Designing a minibinder for a Streptomyces acyl carrier protein

This site on an acyl carrier protein from an unclassified Streptomyces mixes exposed hydrophobic side chains with polar, acidic and basic ones. A binder has to cover the oily surface without stranding the charges beside it.

Target: MSGPPPDRDRARETTQAMARIVAARLERSGVRGIPADALSDDPRLSRLDFAALGLNSVDWMGLATEVEDAFGIELPDEVLLDPEHRSVAGWSEHVHHLIRPRTATAAEPERGIDDDARGKKGDPCE

Starting 68-residue binder: MSEKEKREKLLELQLEVLREYLDEEEFEEFASMLLEGNFYEFFDRFDPELARKIIRQFKEKYREFARA

Co-folded model of the target and the binder:
């Protein structure tokens, strides 16, 4: 029963951070006030295409750069060009994949294995 | 500068990028789509290599503007 909560928690944290970025953009653009918690926790909102939320191409580019800065990554062009996944949930999945420290089984990361232990942590992230 | 003014300036910068990559007929059509908010349908019609170049220019313009 003690499943792999660290990876699920990391995925949830990614979605929550994404939702905060999107909620701030919506408010700043004057489109609508959707709380970040709703964007992260309600699948109907988190899976809603950014354009359907009311965001335009300027907002889309702003989100892309803000997400890259917030997570310290570069979003691949195929993520930006994927019209079926331009949503809080869709981008969160891609971002989570990009920032995973490794392709670990879900059971280990929380332990904070505090090592580097023997340099065995070279499991590749695909 | 107000948020509305920033958004309008950024839209103008996006249109300038389109002019660099599209001929006049293509520009008129895609600029209209961009102004109408159909930006993801807009990219479905581009060659993937062209779309990547345009997106990179959009990101660059946004970052330059945000730094100002």
């Amino acid at each position: 029963m003690s499943g792999p909560p660290p990876d699920r928690d990391r995925a949830r944290e990614t979605t929550q951070a994404m939702a905060r970025i999107v909620a701030a953009r919506l408010e700043r653009s004057g489109v609508r006030g959707i709380p970040a918690d709703a964007l992260s926790d309600d699948p109907r909102l988190s899976r809603l295409d950014f354009a359907a939320l009311g965001l335009n191409s300027v907002d889309w580019m702003g989100l892309a750069t803000e997400v890259e800065d917030a997570f310290g990554i570069e979003l691949p062009d195929e993520v930006l060009l994927d019209p079926e996944h331009r949503s809080v949930a869709g981008w969160s999945e891609h971002v989570h994949h990009l920032i995973r420290p490794r392709t670990a089984t879900a059971a280990e990361p929380e332990r904070g294995i505090d090592d580097d232990a023997r340099g065995k942590k070279g499991d590749p992230c695909e | 500068m107000s948020e509305k003014e920033k958004r309008e300036k950024l839209l103008e910068l996006q249109l300038e990028v389109l002019r660099e990559y599209l001929d006049e007929e293509e520009f008129e059509e895609f600029a209209s789509m961009l102004l109408e908010g159909n930006f993801y349908e807009f990219f479905d019609r581009f060659d993937p290599e062209l779309a990547r170049k345009i997106i990179r220019q959009f990101k660059e313009k946004y970052r330059e503007f945000a730094r100002a």

All structures and outcomes here are computed predictions, untested by experiment. Substitutions are in the binder, and each mutant is compared with the reference, the best design so far.

1. What happens with F58I and R63V in helix 4? Binder Phe58 rests on target Met61, while binder Arg63 touches Thr65 and forms salt bridges with Glu68 and Asp69. The pair is computed to be unfavorable. No reliable pose emerges, so neither lost aromatic packing nor lost charge pairing can be singled out.

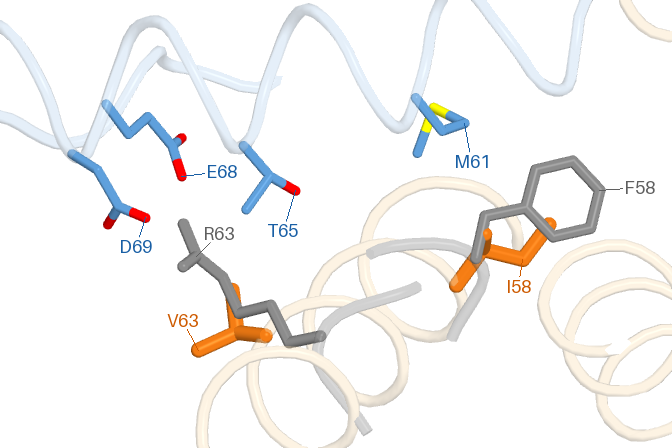
F58I and R63V near target Met61, Glu68 and Asp69, with old side chains gray, new ones orange and target residues blue. Each close-up shows one of several predicted models, with close polar atoms joined by dashes; the text goes by what most predictions agree on, which may be fewer bonds.

2. Does Y40F change the fit of helix 3? Binder Tyr40 lies against target Asp49, Ala51 and Arg86. Removing its hydroxyl is computed to be favorable, and this mutant becomes the reference. Phe40 keeps those neighbors and adds target Phe50 and Trp60, suggesting that a less polar ring settles better among aromatics.

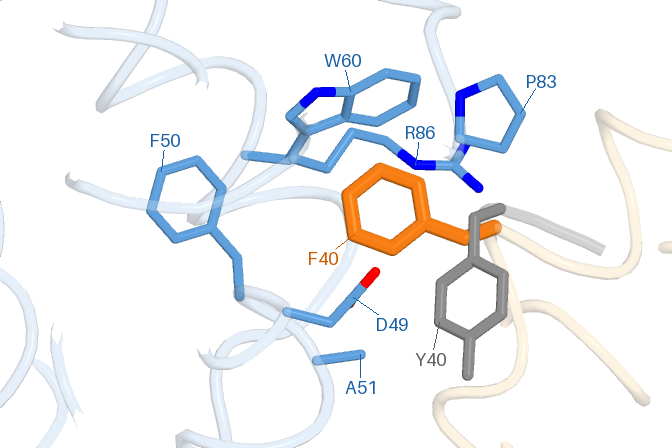
Y40F beside target Asp49, Phe50, Trp60 and Arg86.

3. What does a charge reversal, R7E, do in helix 1? Binder Arg7 hydrogen-bonds to target Ser29 and pairs with Asp59. The computed outcome is essentially neutral, so the reference stands. Glu7 hydrogen-bonds to target Asn56 instead, which may offset the lost salt bridge.

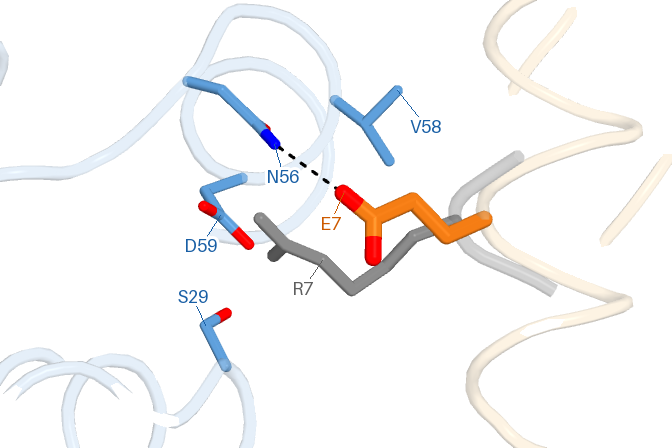
R7E near target Ser29, Asn56 and Asp59.

4. How do Q14L and F39L fare? In helix 1, binder Gln14 hydrogen-bonds to target Ser57, including its backbone, and touches Val58. In helix 3, binder Phe39 covers target Ala51, Leu55, Asn56, Ser57 and Trp60. Together they are computed to be strongly unfavorable. Leu14 only grazes target Met61, and Leu39 shifts toward it, leaving Ala51, Leu55 and Asn56. Lost hydrogen bonds and reduced coverage may both contribute.

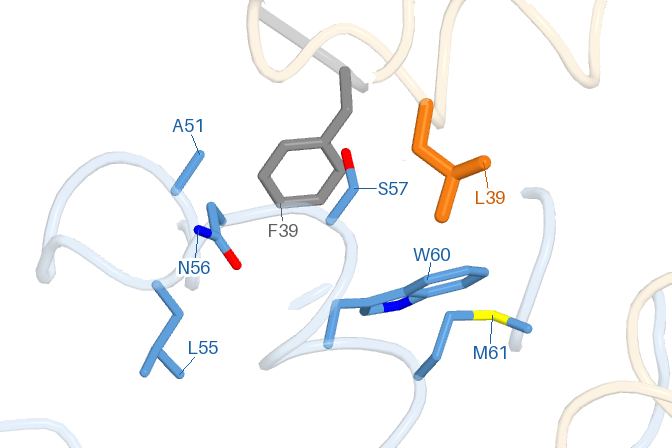
F39L with target Ala51, Leu55, Asn56, Trp60 and Met61.

5. What follows from Y62G and R63E in helix 4? Binder Tyr62 hydrogen-bonds to target Arg25 and lies over Met61, Gly62 and Thr65, while binder Arg63 pairs with Glu68 and Asp69. The computed effect is unfavorable. Neither new residue holds a lasting contact. Glycine offers nothing to pack and glutamate is probably repelled by the acids, though their shares are unknown.

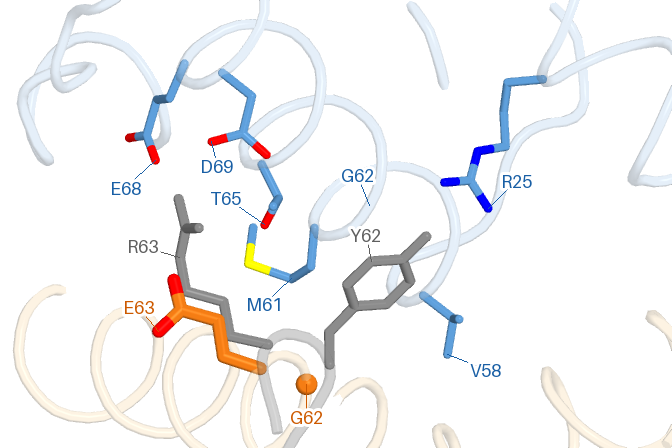
Y62G and R63E near target Arg25, Thr65, Glu68 and Asp69.

6. How does the interface respond to L10V and F58Y? Binder Leu10, in helix 1, meets target Val58, and binder Phe58 meets target Met61. This mutant is computed to be highly unfavorable. Both replacements keep their partners, while binder Phe39 loses target Ala51 and binder Phe40 loses Asp49. The interface may shift, but the contacts hardly explain so large a penalty.

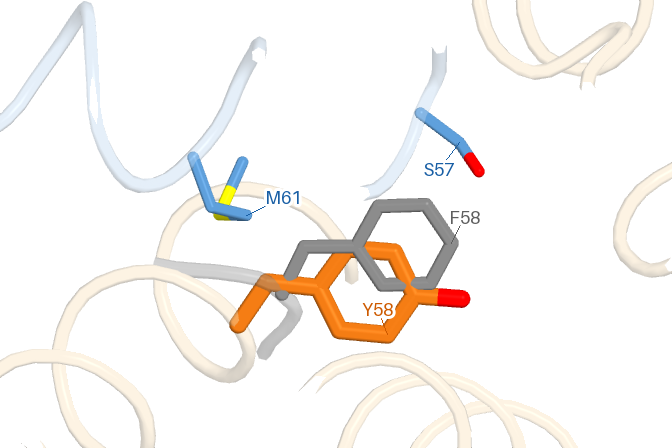
F58Y beside target Ser57 and Met61.

7. What about smaller side chains in helix 4, R52S and I55V? Binder Arg52 touches target Asp77, and binder Ile55 sits among Trp60, Leu80 and Leu81. The combination is computed to be favorable, and both substitutions enter the reference. Ser52 and Val55 keep the same partners, so the contacts reveal no cause, although less bulk might let the helix seat more comfortably.

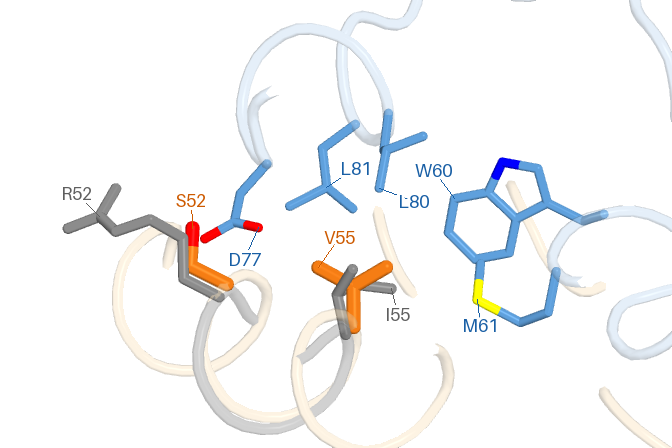
R52S and I55V against target Trp60, Asp77, Leu80 and Leu81.

8. What comes of L10F with Y62T? Binder Leu10 contacts target Val58, and binder Tyr62 reaches Arg25, Met61, Gly62 and Thr65. The exchange is computed to be unfavorable. Phe10 stays on target Val58, but Thr62 retains only Met61. Losing tyrosine's reach would fit the Y62G mutant too, although neither substitution is tested alone.

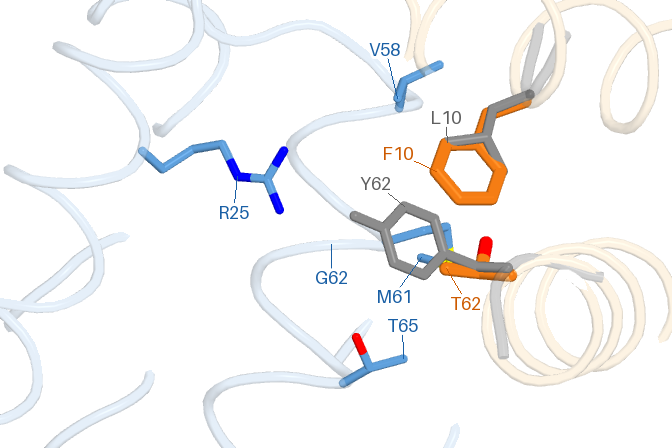
L10F and Y62T near target Arg25, Val58, Met61 and Thr65.

9. How does R7H compare? Binder Arg7 bonds to target Ser29 and Asp59 but lies near the like-charged Arg25. Little changes in the computed outcome, and arginine stays. His7 hydrogen-bonds to target Asn56 and touches Val58, apparently an even trade.

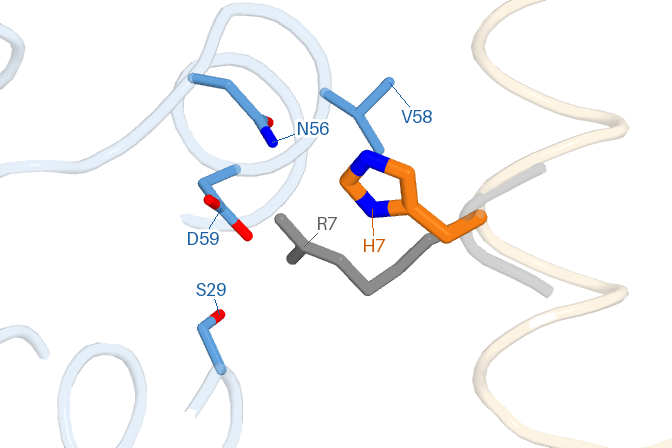
R7H among target Ser29, Asn56, Val58 and Asp59.

10. What if Q14I accompanies V55N? Binder Gln14 hydrogen-bonds to target Ser57, and binder Val55 nestles against Trp60, Leu80 and Leu81. The result is computed to be very unfavorable, with no dependable pose. A nonpolar group at a hydrogen-bonding site and an amide in a hydrophobic patch are both plausible causes.

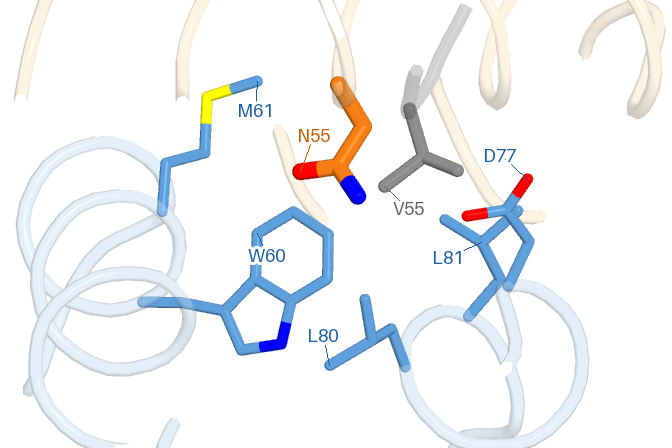
V55N facing target Trp60, Leu80 and Leu81.

11. What is the effect of K9M and F42M? Neither binder Lys9, in helix 1, nor Phe42, in helix 3, steadily touches the target. The pair is computed to be strongly favorable and is carried forward. The methionines make no steady contact either, but binder Glu3 gains a salt bridge to target Arg25, binder Leu11 meets Val58, and binder Phe40 meets Phe50. The effect seems indirect, perhaps through the packing of the binder's own helices, and cannot be assigned to either substitution.

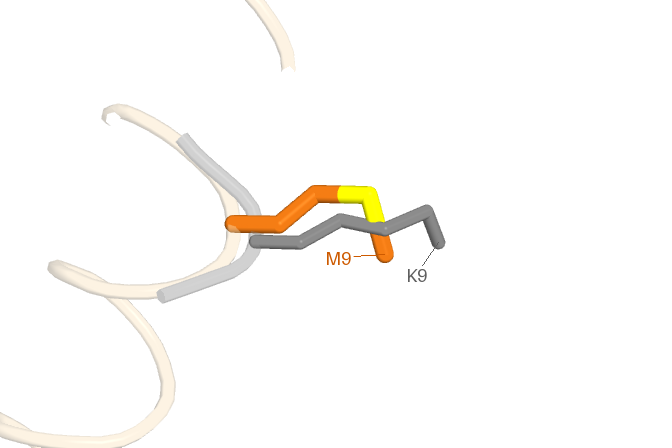
K9M, with no target residue close enough to be drawn.

12. How does K59D play out in helix 4? Binder Lys59 pairs with target Glu68 and hydrogen-bonds to the backbone of Leu75. The reversal is computed to be roughly neutral and is not kept. Asp59 on the binder sits near the like-charged target Glu68, and salt bridges from binder Glu3 and Arg63 to Arg25 and Asp69 disappear. The contacts leave this tolerance unexplained.

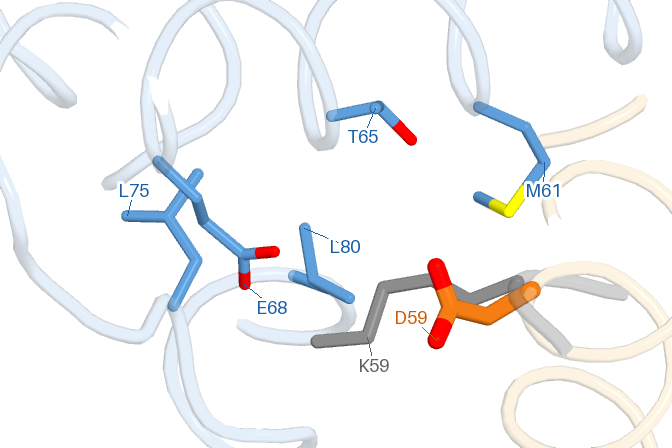
K59D near target Glu68 and Leu75.

13. What do F39P and V55L bring? Binder Phe39 spans target Ala51, Leu55, Asn56, Ser57 and Trp60, while binder Val55 touches Trp60, Asp77, Leu80 and Leu81. The computed result is sharply unfavorable. Leu55 on the binder keeps its neighbors and adds target Met61, whereas Pro39 holds only Ser57. The missing aromatic ring is the likelier cause, though leucine's bulk may contribute.

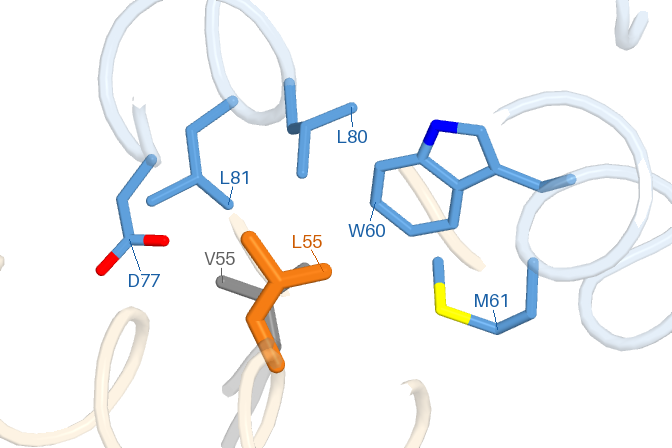
V55L among target Trp60, Met61, Leu80 and Leu81.

14. And if F39P is paired with Q14E? Binder Gln14 bonds to the side chain and backbone of target Ser57, and binder Phe39 stretches from Ala51 to Trp60. This mutant is computed to be heavily unfavorable. Glu14 still bonds to target Ser57 but loses its backbone, plausibly because a carboxylate cannot donate a hydrogen bond. Pro39 touches only target Ser57 and Trp60, so either substitution could be responsible.

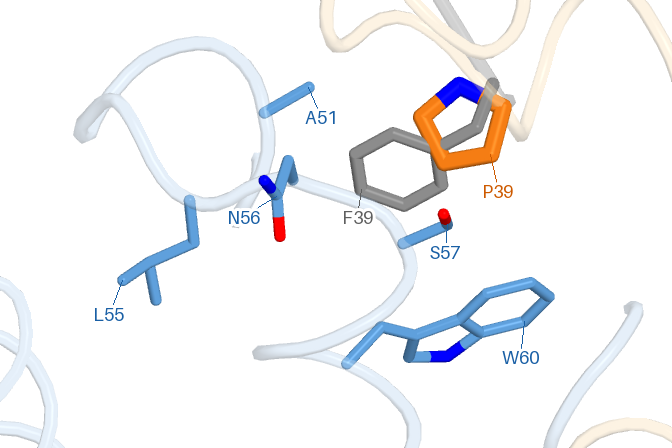
F39P near target Ala51, Asn56, Ser57 and Trp60.

15. How do F39Y and A51L affect the design? Binder Phe39 lies against target Ala51, Leu55 and their neighbors, and binder Ala51, in helix 4, touches target Leu81. Jointly they are computed to be strongly unfavorable. Tyr39 keeps the ring's contacts and adds hydrogen bonds to the backbone of target Ala51 and Leu55, while Leu51 stays on Leu81. Crowding is possible, since binder Val55 loses target Asp77, but the contacts offer no clear explanation.

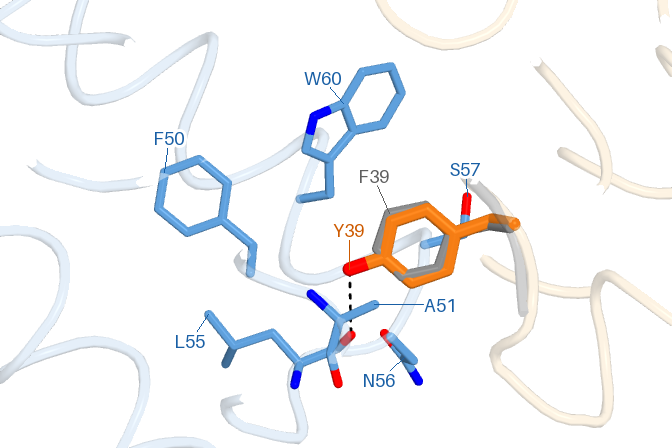
F39Y beside target Ala51, Leu55 and Trp60.

16. What difference does R7K make? Binder Arg7 touches target Ser29 and pairs with Asp59. The swap is computed to be about neutral, leaving the reference unchanged. Lys7 keeps the salt bridge, hydrogen-bonds to target Ser29 and touches Val58. With glutamate and histidine also tolerated, this position seems to accept varied polar side chains.

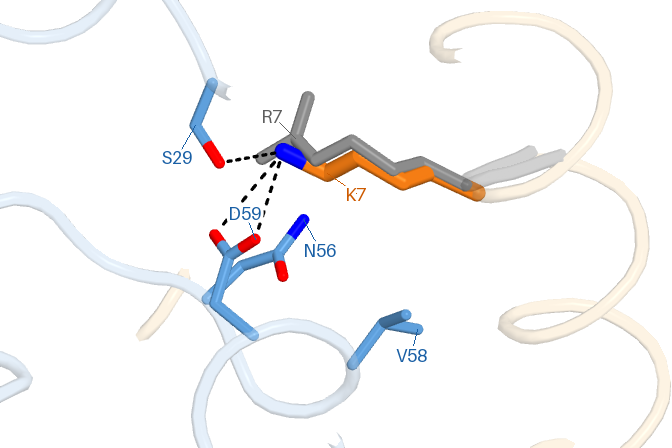
R7K near target Ser29, Val58 and Asp59.

The best design carries K9M, Y40F, F42M, R52S and I55V. It is computed to be much more favorable than the start, with a confidently predicted interface.

Final binder: MSEKEKREMLLELQLEVLREYLDEEEFEEFASMLLEGNFFEMFDRFDPELASKIVRQFKEKYREFARA

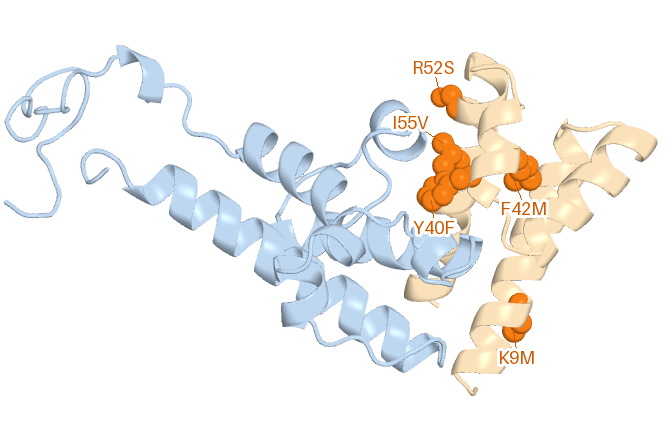
The final complex, with the target pale blue, the binder pale orange and side chains that differ from the start as orange spheres.

The predictions favor a hydrophobic center around target Trp60, covered by binder Phe39, Phe40 and Phe43, with compact Val55 against target Leu80 and Leu81. Phenylalanine over tyrosine at binder position 40 is the only gain traced to a single substitution. Ser52 is favored together with Val55, as are Met9 and Met42 together, away from the target.

Around that center, the predictions favor keeping binder Gln14 for target Ser57, Leu10 for Val58, Phe58 for Met61, Tyr62 for Arg25, and Arg63 for Glu68 and Asp69. They argue against replacing binder Phe39 or Gln14, shortening Tyr62, removing the positive charge at 63 or making position 55 polar, although all this evidence comes from paired substitutions. Charge at binder positions 7 and 59 appears to matter little.